Designing an antibody Fv against a DUF1508 domain-containing protein

A tryptophan on a beta strand, with tyrosines for neighbours, is the most distinctive residue of this site on a small DUF1508 domain-containing protein from Pseudomonadota.

The target sequence is: MTAVTYPCYWQYKDAQGQWRWTYYASNGRAISVASESYINRADCTRSIEIMQASQWSPVFFDSKAA

The starting Fv is: VH: EVQLVQSGAEVKKPGASVKVSCKASGYFSDTPEAHWVRQAPGQGLEWIGYIDTVLGTTTYARKFQGRVTMTADTSTSTVYMELSSLRSEDTAVYYCARYGHPYGLAFDYWGQGTLVTVSS VL: DVQVTQSPSSLSASVGDRVTITCRSSQSIEDDDGNNSLSWYLHKPGKAPQLLIYEDDNRASGVPDRFSGSGSGTDFTLTISSLQPEDFATYYCQQHYGGLVTFGQGTKVEIK

The two are predicted to dock like this:
Amino acid sequence: MTAVTYPCYWQYKDAQGQWRWTYYASNGRAISVASESYINRADCTRSIEIMQASQWSPVFFDSKAA
Amino acid sequence: EVQLVQSGAEVKKPGASVKVSCKASGYFSDTPEAHWVRQAPGQGLEWIGYIDTVLGTTTYARKFQGRVTMTADTSTSTVYMELSSLRSEDTAVYYCARYGHPYGLAFDYWGQGTLVTVSS
Amino acid sequence: DVQVTQSPSSLSASVGDRVTITCRSSQSIEDDDGNNSLSWYLHKPGKAPQLLIYEDDNRASGVPDRFSGSGSGTDFTLTISSLQPEDFATYYCQQHYGGLVTFGQGTKVEIK
Repeated sequence: MTAVTYPCYWQYKDAQGQWRWTYYASNGRAISVASESYINRADCTRSIEIMQASQWSPVFFDSKAA
Repeated sequence: EVQLVQSGAEVKKPGASVKVSCKASGYFSDTPEAHWVRQAPGQGLEWIGYIDTVLGTTTYARKFQGRVTMTADTSTSTVYMELSSLRSEDTAVYYCARYGHPYGLAFDYWGQGTLVTVSS
Repeated sequence: DVQVTQSPSSLSASVGDRVTITCRSSQSIEDDDGNNSLSWYLHKPGKAPQLLIYEDDNRASGVPDRFSGSGSGTDFTLTISSLQPEDFATYYCQQHYGGLVTFGQGTKVEIK
């Protein structure tokens, strides 16, 4: 197997045989996971592409505690 | 590093239920699936099923359908396996197990095991 | 359901011996990518199982190179090239093809 470079998205089949992803940070820790599983690998890949394009998405805060 | 810490040993009578906990300590370095595996004395490893802690879905081995319930408390990073209508043949060490990169559905994270003894 | 059967159920060997354990699945467990959905574990009394081999022939991190896996189709083999005293244990294969997990019944390796 080729050595894996962190950070990365890891696509895998879950126990239902459907596609998921987990994102590993540069220290190898898992910090994010797909919120659904996908029958088709292509749909899982598309969800990763959305995340890869997200760097400029705004962050909103829940101001209840502030 | 992830460590899986399970609740302590239990002694139960036939017909009772048992609920075993498994707490993940540290950061997630695996997938959201938590699996349960048991080993009865003199027997091999037996898969019970799993819970997906993000989707909340469960899948149980056919042998355990109707007797096992798995739940999760994400606020405490803890999963639970409850086995009801206990029989003497349910005496076993129960393990929680998880997997992560790069192994696929090959468990590289295991709890220390919880002995459940069912005796009349 | 996919079943896996190990052989032998037990064996005795001396330190330095080559040990071979087999696992046979009831059907092909090769996935769409050509990977075999089979892993091997070592289990000692009082300890949790330890992953040795994943996807048929890949050694898990930290596992000594005397452990190797091979196989194709339905027949899989774990080999220990030179048995060490710490290798006294029970070994299990595991399949995960088709969304369900099944373990073999185990092979107990005893040191003469």

That tryptophan is target W10. Binder residues carry HC or LC for the heavy or light chain, numbered sequentially along each chain rather than by an antibody scheme. Every structure and outcome here is computed, and none has been tested at the bench. Each mutant is built on the best design so far, the baseline, and compared with it. The starting Fv has no reliable placement on the target.

The mutant with HC P32D and HC G100A is set against the baseline, and its predicted binding is inferior. CDR-H1 trades a rigid proline for an acid, and CDR-H3 loses a flexible glycine. Either could change a loop's shape, but neither design docks convincingly, so no contact explains the loss.

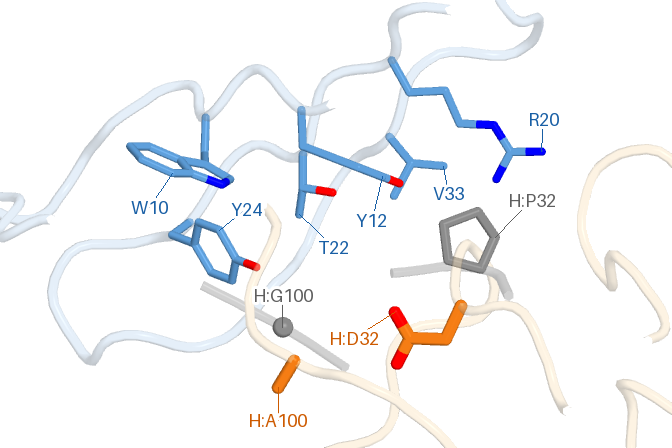
HC P32D and HC G100A with target W10, Y12, R20, T22, Y24 and V33, showing old side chains in gray, new ones in orange and target residues in blue. Here and below, any dashes link polar atoms that lie close in one sampled model; the text goes by what most predictions agree on, which may be fewer bonds.

For HC F28G with HC L105I, the prediction against the baseline reads worse. One edit strips a ring from CDR-H1, and the other moves a branch point closer to the CDR-H3 backbone. The pose remains too uncertain to interpret, and both are dropped.

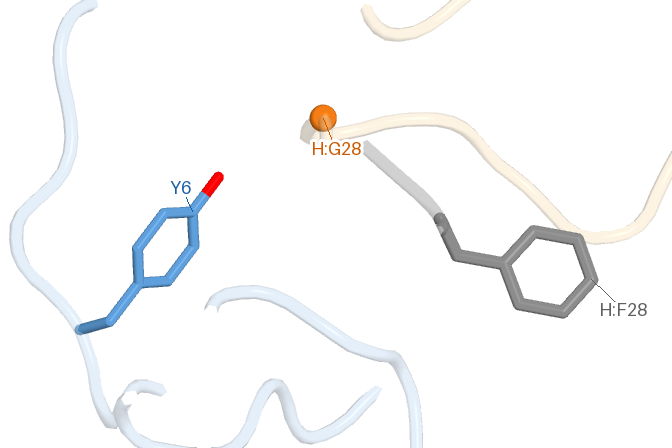
HC F28G near target Y6, with the old binder laid onto the new pose.

The predicted effect of HC P102I and HC L105Y on binding is a reduction. Both add bulk to CDR-H3, one as a branched aliphatic group and the other as a phenol, but the Fv still finds no definite seat. The baseline stands.

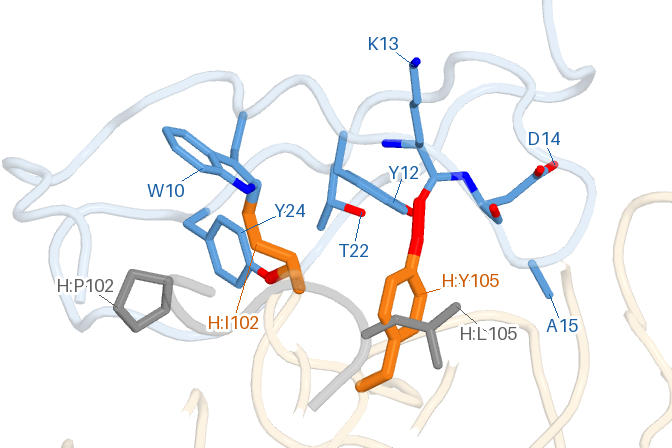
HC P102I and HC L105Y with target W10, Y12, K13, D14, A15, T22 and Y24.

Here HC T31V is examined with LC D32G, LC N58K and LC G98F, and modelled binding is diminished. CDR-H1 loses a hydroxyl, CDR-L1 loses an acid, CDR-L2 gains a positive charge and CDR-L3 gains a ring. Without a trustworthy pose the cause stays open, and the set is discarded.

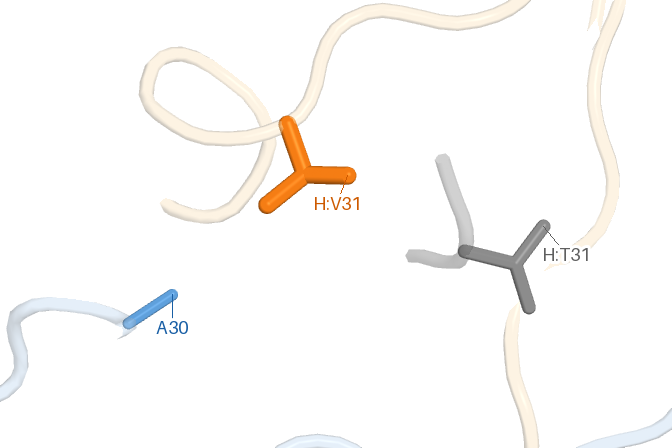
HC T31V near target A30, with the old binder superposed on the new pose.

With HC D52S and HC T59P, predicted affinity decreases. CDR-H2 gives up a carboxylate and takes on a proline, which restricts the backbone and cannot donate a hydrogen bond. There are no dependable contacts to show which matters, and neither edit is kept.

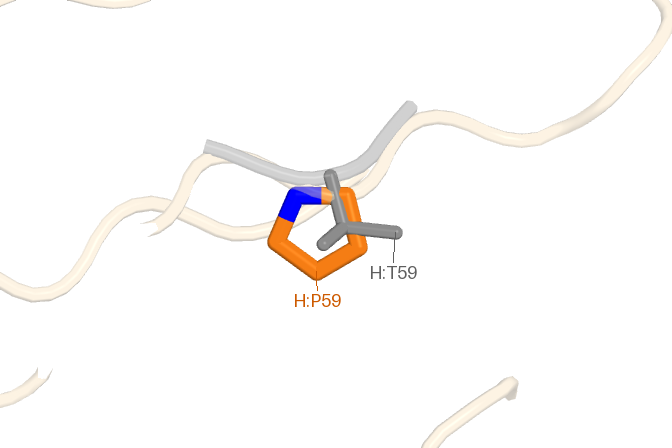
HC T59P, with the old binder laid onto the new pose and no target residue close enough to draw.

Relative to the baseline, the mutant with HC H101M and LC Y54F is expected to bind about the same. A flexible thioether replaces an imidazole in CDR-H3, and a framework tyrosine loses its hydroxyl. The placement is still unresolved, so the starting design remains the baseline.

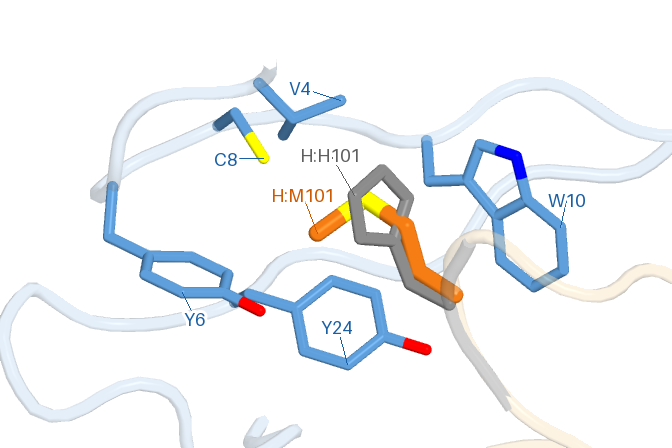
HC H101M with target V4, Y6, C8, W10 and Y24.

Set against the baseline, HC D30A with HC Y50F is practically indistinguishable in predicted binding and is not adopted. These edits remove polar groups from CDR-H1 and CDR-H2. A tie between poorly placed designs says little about what those groups could do in a formed interface.

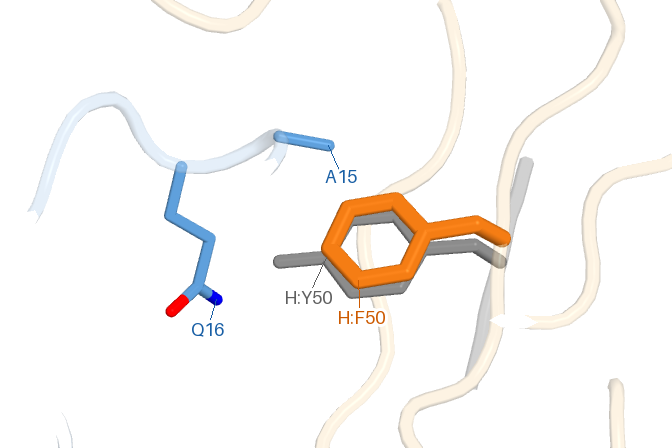
HC Y50F with target A15 and Q16.

For HC E33I, HC V54D, HC L105Y and LC N58L together, the computed comparison comes out worse. An acid leaves CDR-H1, another enters CDR-H2, CDR-H3 gains a phenol and CDR-L2 becomes greasier. No credible pose is available to separate these effects, and the baseline is unchanged.

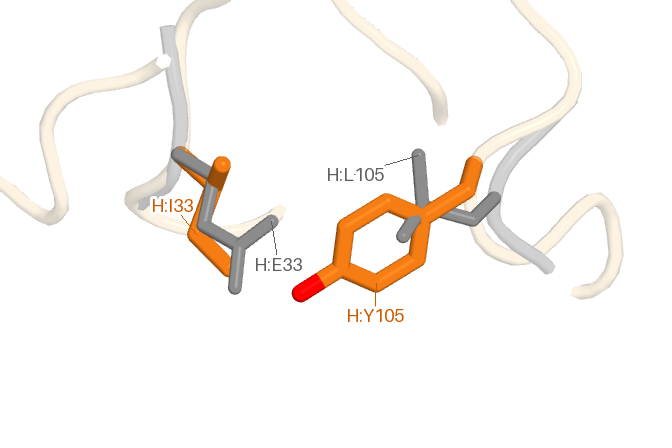
HC L105Y and HC E33I, with the old binder overlaid on the new pose and no target residue within drawing range.

The effect of HC S29L and HC P102F on predicted binding is an improvement, and there is now a pose worth reading. HC F102 in CDR-H3 lies against target V4, Y6, W10 and Y24, a largely aromatic patch that suits a flat, nonpolar ring. HC L29 in CDR-H1 only grazes target V33. The contacts suggest that the phenylalanine supplies an anchor, although the edits arrive together and neither is isolated. The earlier mutant with isoleucine at HC 102 hints that hydrophobicity may not be enough, but it too carries a second edit. Both new edits enter the baseline.

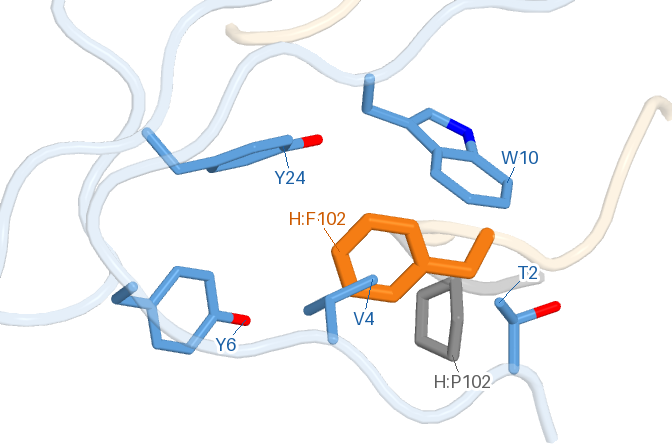
HC P102F with target T2, V4, Y6, W10 and Y24.

Here LC H96M is examined alone, and predicted binding is enhanced. This CDR-L3 position rests against target A15 both before and after, so the likely gain is in fit: a pliable, nonpolar methionine should suit an alanine methyl better than a polar imidazole does. The interface also shifts elsewhere. HC E33 gains a salt bridge to target R20, HC L29 meets target A30 and HC L55 meets target E36, while HC D30 stops packing against target Y24. Some of the benefit may come from that reseating. The methionine is carried forward.

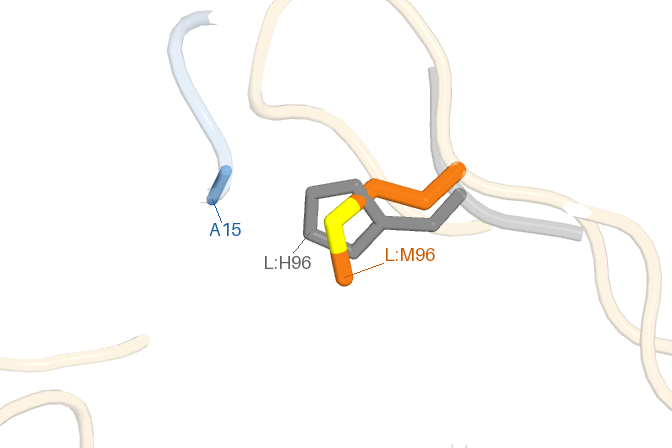
LC H96M beside target A15.

With HC L55K and HC G100R, computed affinity increases. The old leucine in CDR-H2 lies against target R20 and E36. The lysine keeps the packing with R20, gives up E36 and adds a hydrogen bond to target S37. It also brings a positive charge close to that arginine, a cost that the new bond may offset. HC 100 in CDR-H3 makes no lasting target contact as either glycine or arginine, so any contribution from it is presumably indirect. Elsewhere HC D30 regains its packing with target Y24, and HC F102 loses target V4. The credit cannot be divided, and both edits join the baseline.

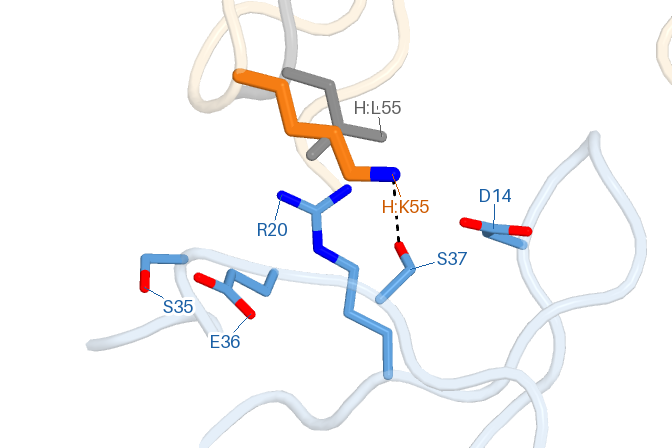
HC L55K with target D14, R20, S35, E36 and S37.

Relative to that baseline, HC F28G with HC D30I is predicted to bind far worse. In CDR-H1, HC F28 sits against target A30, while HC D30 packs against target Y24 and hydrogen bonds through its backbone to target T22. In the mutant, the glycine only brushes target Y24 and G28, and the isoleucine scarcely reaches Y24. Isoleucine has the same backbone groups as aspartate, so losing that bond suggests that the loop has moved. New packing of HC L29, HC V54 and HC F102 against target Y24, V33 and T2, respectively, does not compensate. The pair is dropped.

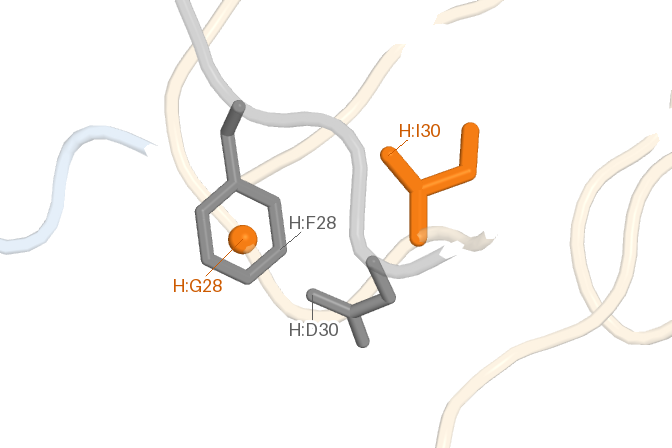
HC D30I and HC F28G, with the old binder laid onto the new pose and no target residue near enough to show.

The mutant with HC D30I and HC Y99F is set against the same baseline, and its predicted binding is far inferior. It no longer docks reliably and is discarded. In the baseline, HC Y99 in CDR-H3 only skims target A15, whereas HC D30 engages target T22 and Y24. HC D30I is common to this large loss and the previous one, which makes it the leading suspect, though it is never tested alone. A branched, nonpolar side chain may be a poor substitute for a small polar one here.

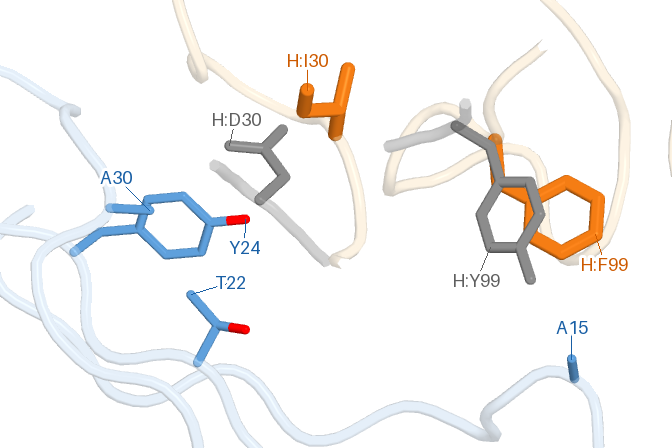
HC D30I and HC Y99F with target A15, T22, Y24 and A30.

For HC H101F with LC D31W, the prediction against the baseline reads far worse, and again the pose becomes unreliable. HC H101 packs against target W10 and Y12 and hydrogen bonds to target Y24. Phenylalanine is larger and cannot make that bond. LC D31 in CDR-L1 forms a salt bridge with target K13, which a bulky, neutral tryptophan cannot replace. Crowding at the aromatic patch, loss of the charge pair, or both could be responsible. Neither edit is kept.

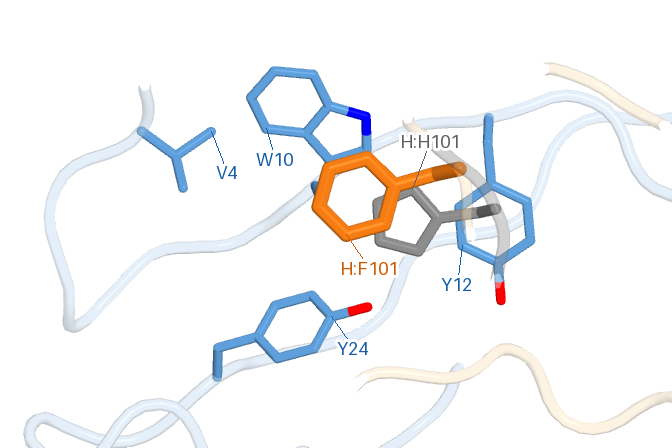
HC H101F with target V4, W10, Y12 and Y24.

The combined effect of HC F28G, HC H101G, LC N35T and LC S37H on modelled binding is an improvement. Glycine at HC 101 surrenders the histidine's contacts, but its backbone now hydrogen bonds to target W10. Removing the side chain may let CDR-H3 settle closer, which would fit HC Y99 gaining packing against target Y12 and HC F102 recovering target V4. In CDR-L1, LC 35 has no persistent target contact before or after, and LC H37 just reaches target K13, where the serine makes no stable contact. Nearby, LC D32 gains a salt bridge to that lysine.

HC F28G gives up the contact with target A30. Its presence in an improved mutant suggests that the ring is dispensable here and adds to the suspicion on HC D30I, but it does not show that this glycine helps. No single edit can claim the gain, and all four pass into the baseline.

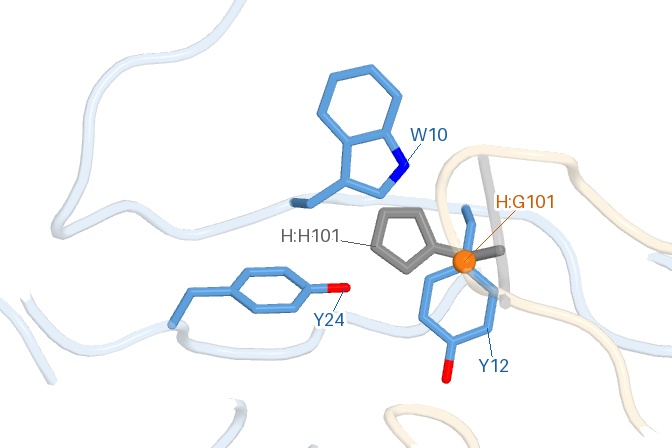
HC H101G with target W10, Y12 and Y24.

Here LC D33T and LC G99S are examined, and predicted binding is greatly diminished. LC D33 forms a salt bridge with target K13 and packs against target W19, whereas the neutral threonine makes only glancing contact with either. LC 99 in CDR-L3 brushes target A15 and Q16 whether it is glycine or serine, so the lost acid is the likelier cause. The disturbance reaches the other chain: HC P32 loses its packing with target V33, HC Y50 its hydrogen bond to target Q16, and HC K55 a salt bridge that it makes to target D14 in the current baseline. The edits are set aside.

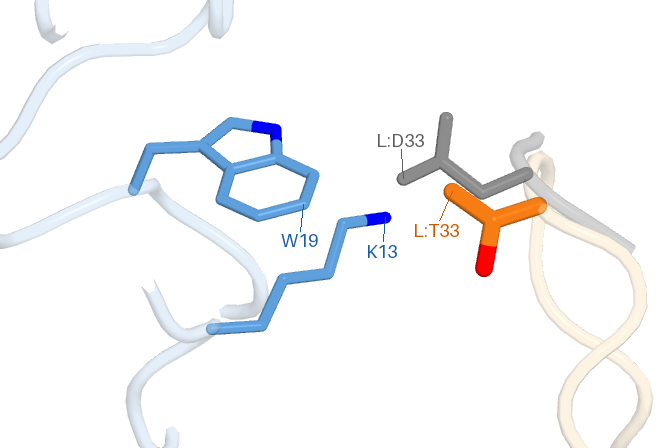
LC D33T with target K13 and W19.

With HC Y99V and HC F102M, predicted affinity falls steeply. Valine appears too short to keep the tyrosine's contact with target Y12. Methionine still lies against target V4, W10 and Y24, but it loses target M1 and offers no ring to the aromatic patch. HC P32 also loses its packing with target V33, and HC E33 with target A15. HC E33 does escape the like charge of target D14, without rescuing the mutant. The CDR-H3 rings probably help seat the Fv, though their separate shares are unknown, and both are retained.

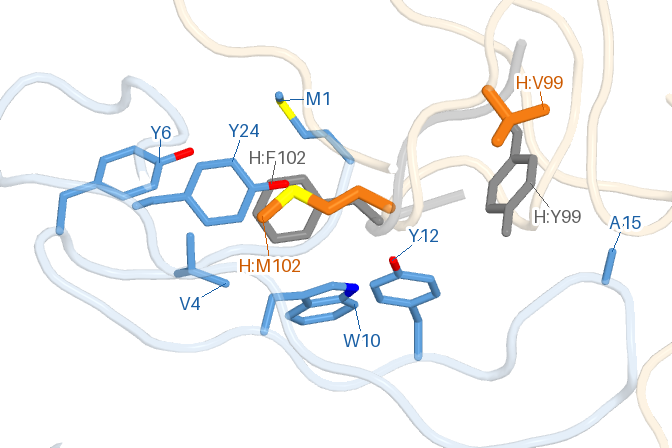
HC F102M and HC Y99V with target M1, V4, Y6, W10, Y12, A15 and Y24.

The best design overall carries HC F28G, S29L, L55K, G100R, H101G and P102F, together with LC N35T, S37H and H96M. It is predicted to bind far better than the start, with moderate confidence in the modelled interface.

Its sequence is: VH: EVQLVQSGAEVKKPGASVKVSCKASGYGLDTPEAHWVRQAPGQGLEWIGYIDTVKGTTTYARKFQGRVTMTADTSTSTVYMELSSLRSEDTAVYYCARYRGFYGLAFDYWGQGTLVTVSS VL: DVQVTQSPSSLSASVGDRVTITCRSSQSIEDDDGTNHLSWYLHKPGKAPQLLIYEDDNRASGVPDRFSGSGSGTDFTLTISSLQPEDFATYYCQQMYGGLVTFGQGTKVEIK

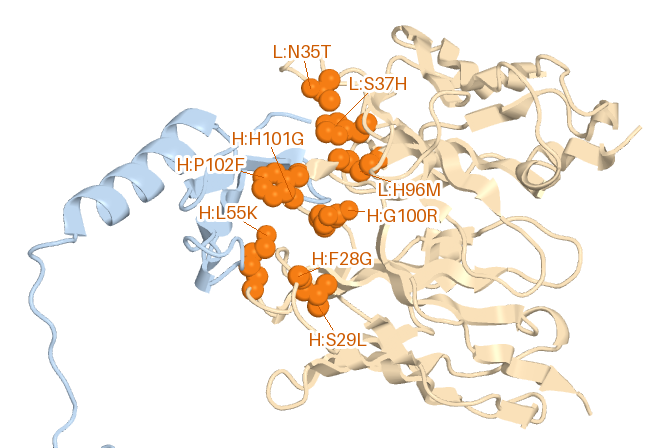
The whole final complex, with the target in pale blue, the binder in pale orange and side chains that differ from the start as orange spheres.

What the predictions favor at this site begins with the aromatic surface around target W10. Phenylalanine at HC 102 covers target M1, V4, W10 and Y24, tyrosine at HC 99 meets target Y12, and glycine at HC 101 offers its backbone to W10. Beside them, the models favor aspartate at HC 30, which in the final design hydrogen bonds to target Y24 and, through its backbone, to target T22.

The rest of the site calls for matched charges and modest nonpolar packing. Aspartates at LC 31, 32 and 33 gather around target K13, and methionine at LC 96, the only edit tested alone, rests against target A15. In CDR-H2, HC D52 pairs with target R20, HC K55 reaches target D14 and S37, and the hydroxyl-bearing HC Y50 and HC T59 hydrogen bond to target Q16.

The predictions argue against isoleucine at HC 30, a larger ring at HC 101, aliphatic replacements for the rings at HC 99 and 102, and neutral replacements for the CDR-L1 acids facing target K13. Each of those warnings comes from mutants with several edits, so each remains an inference.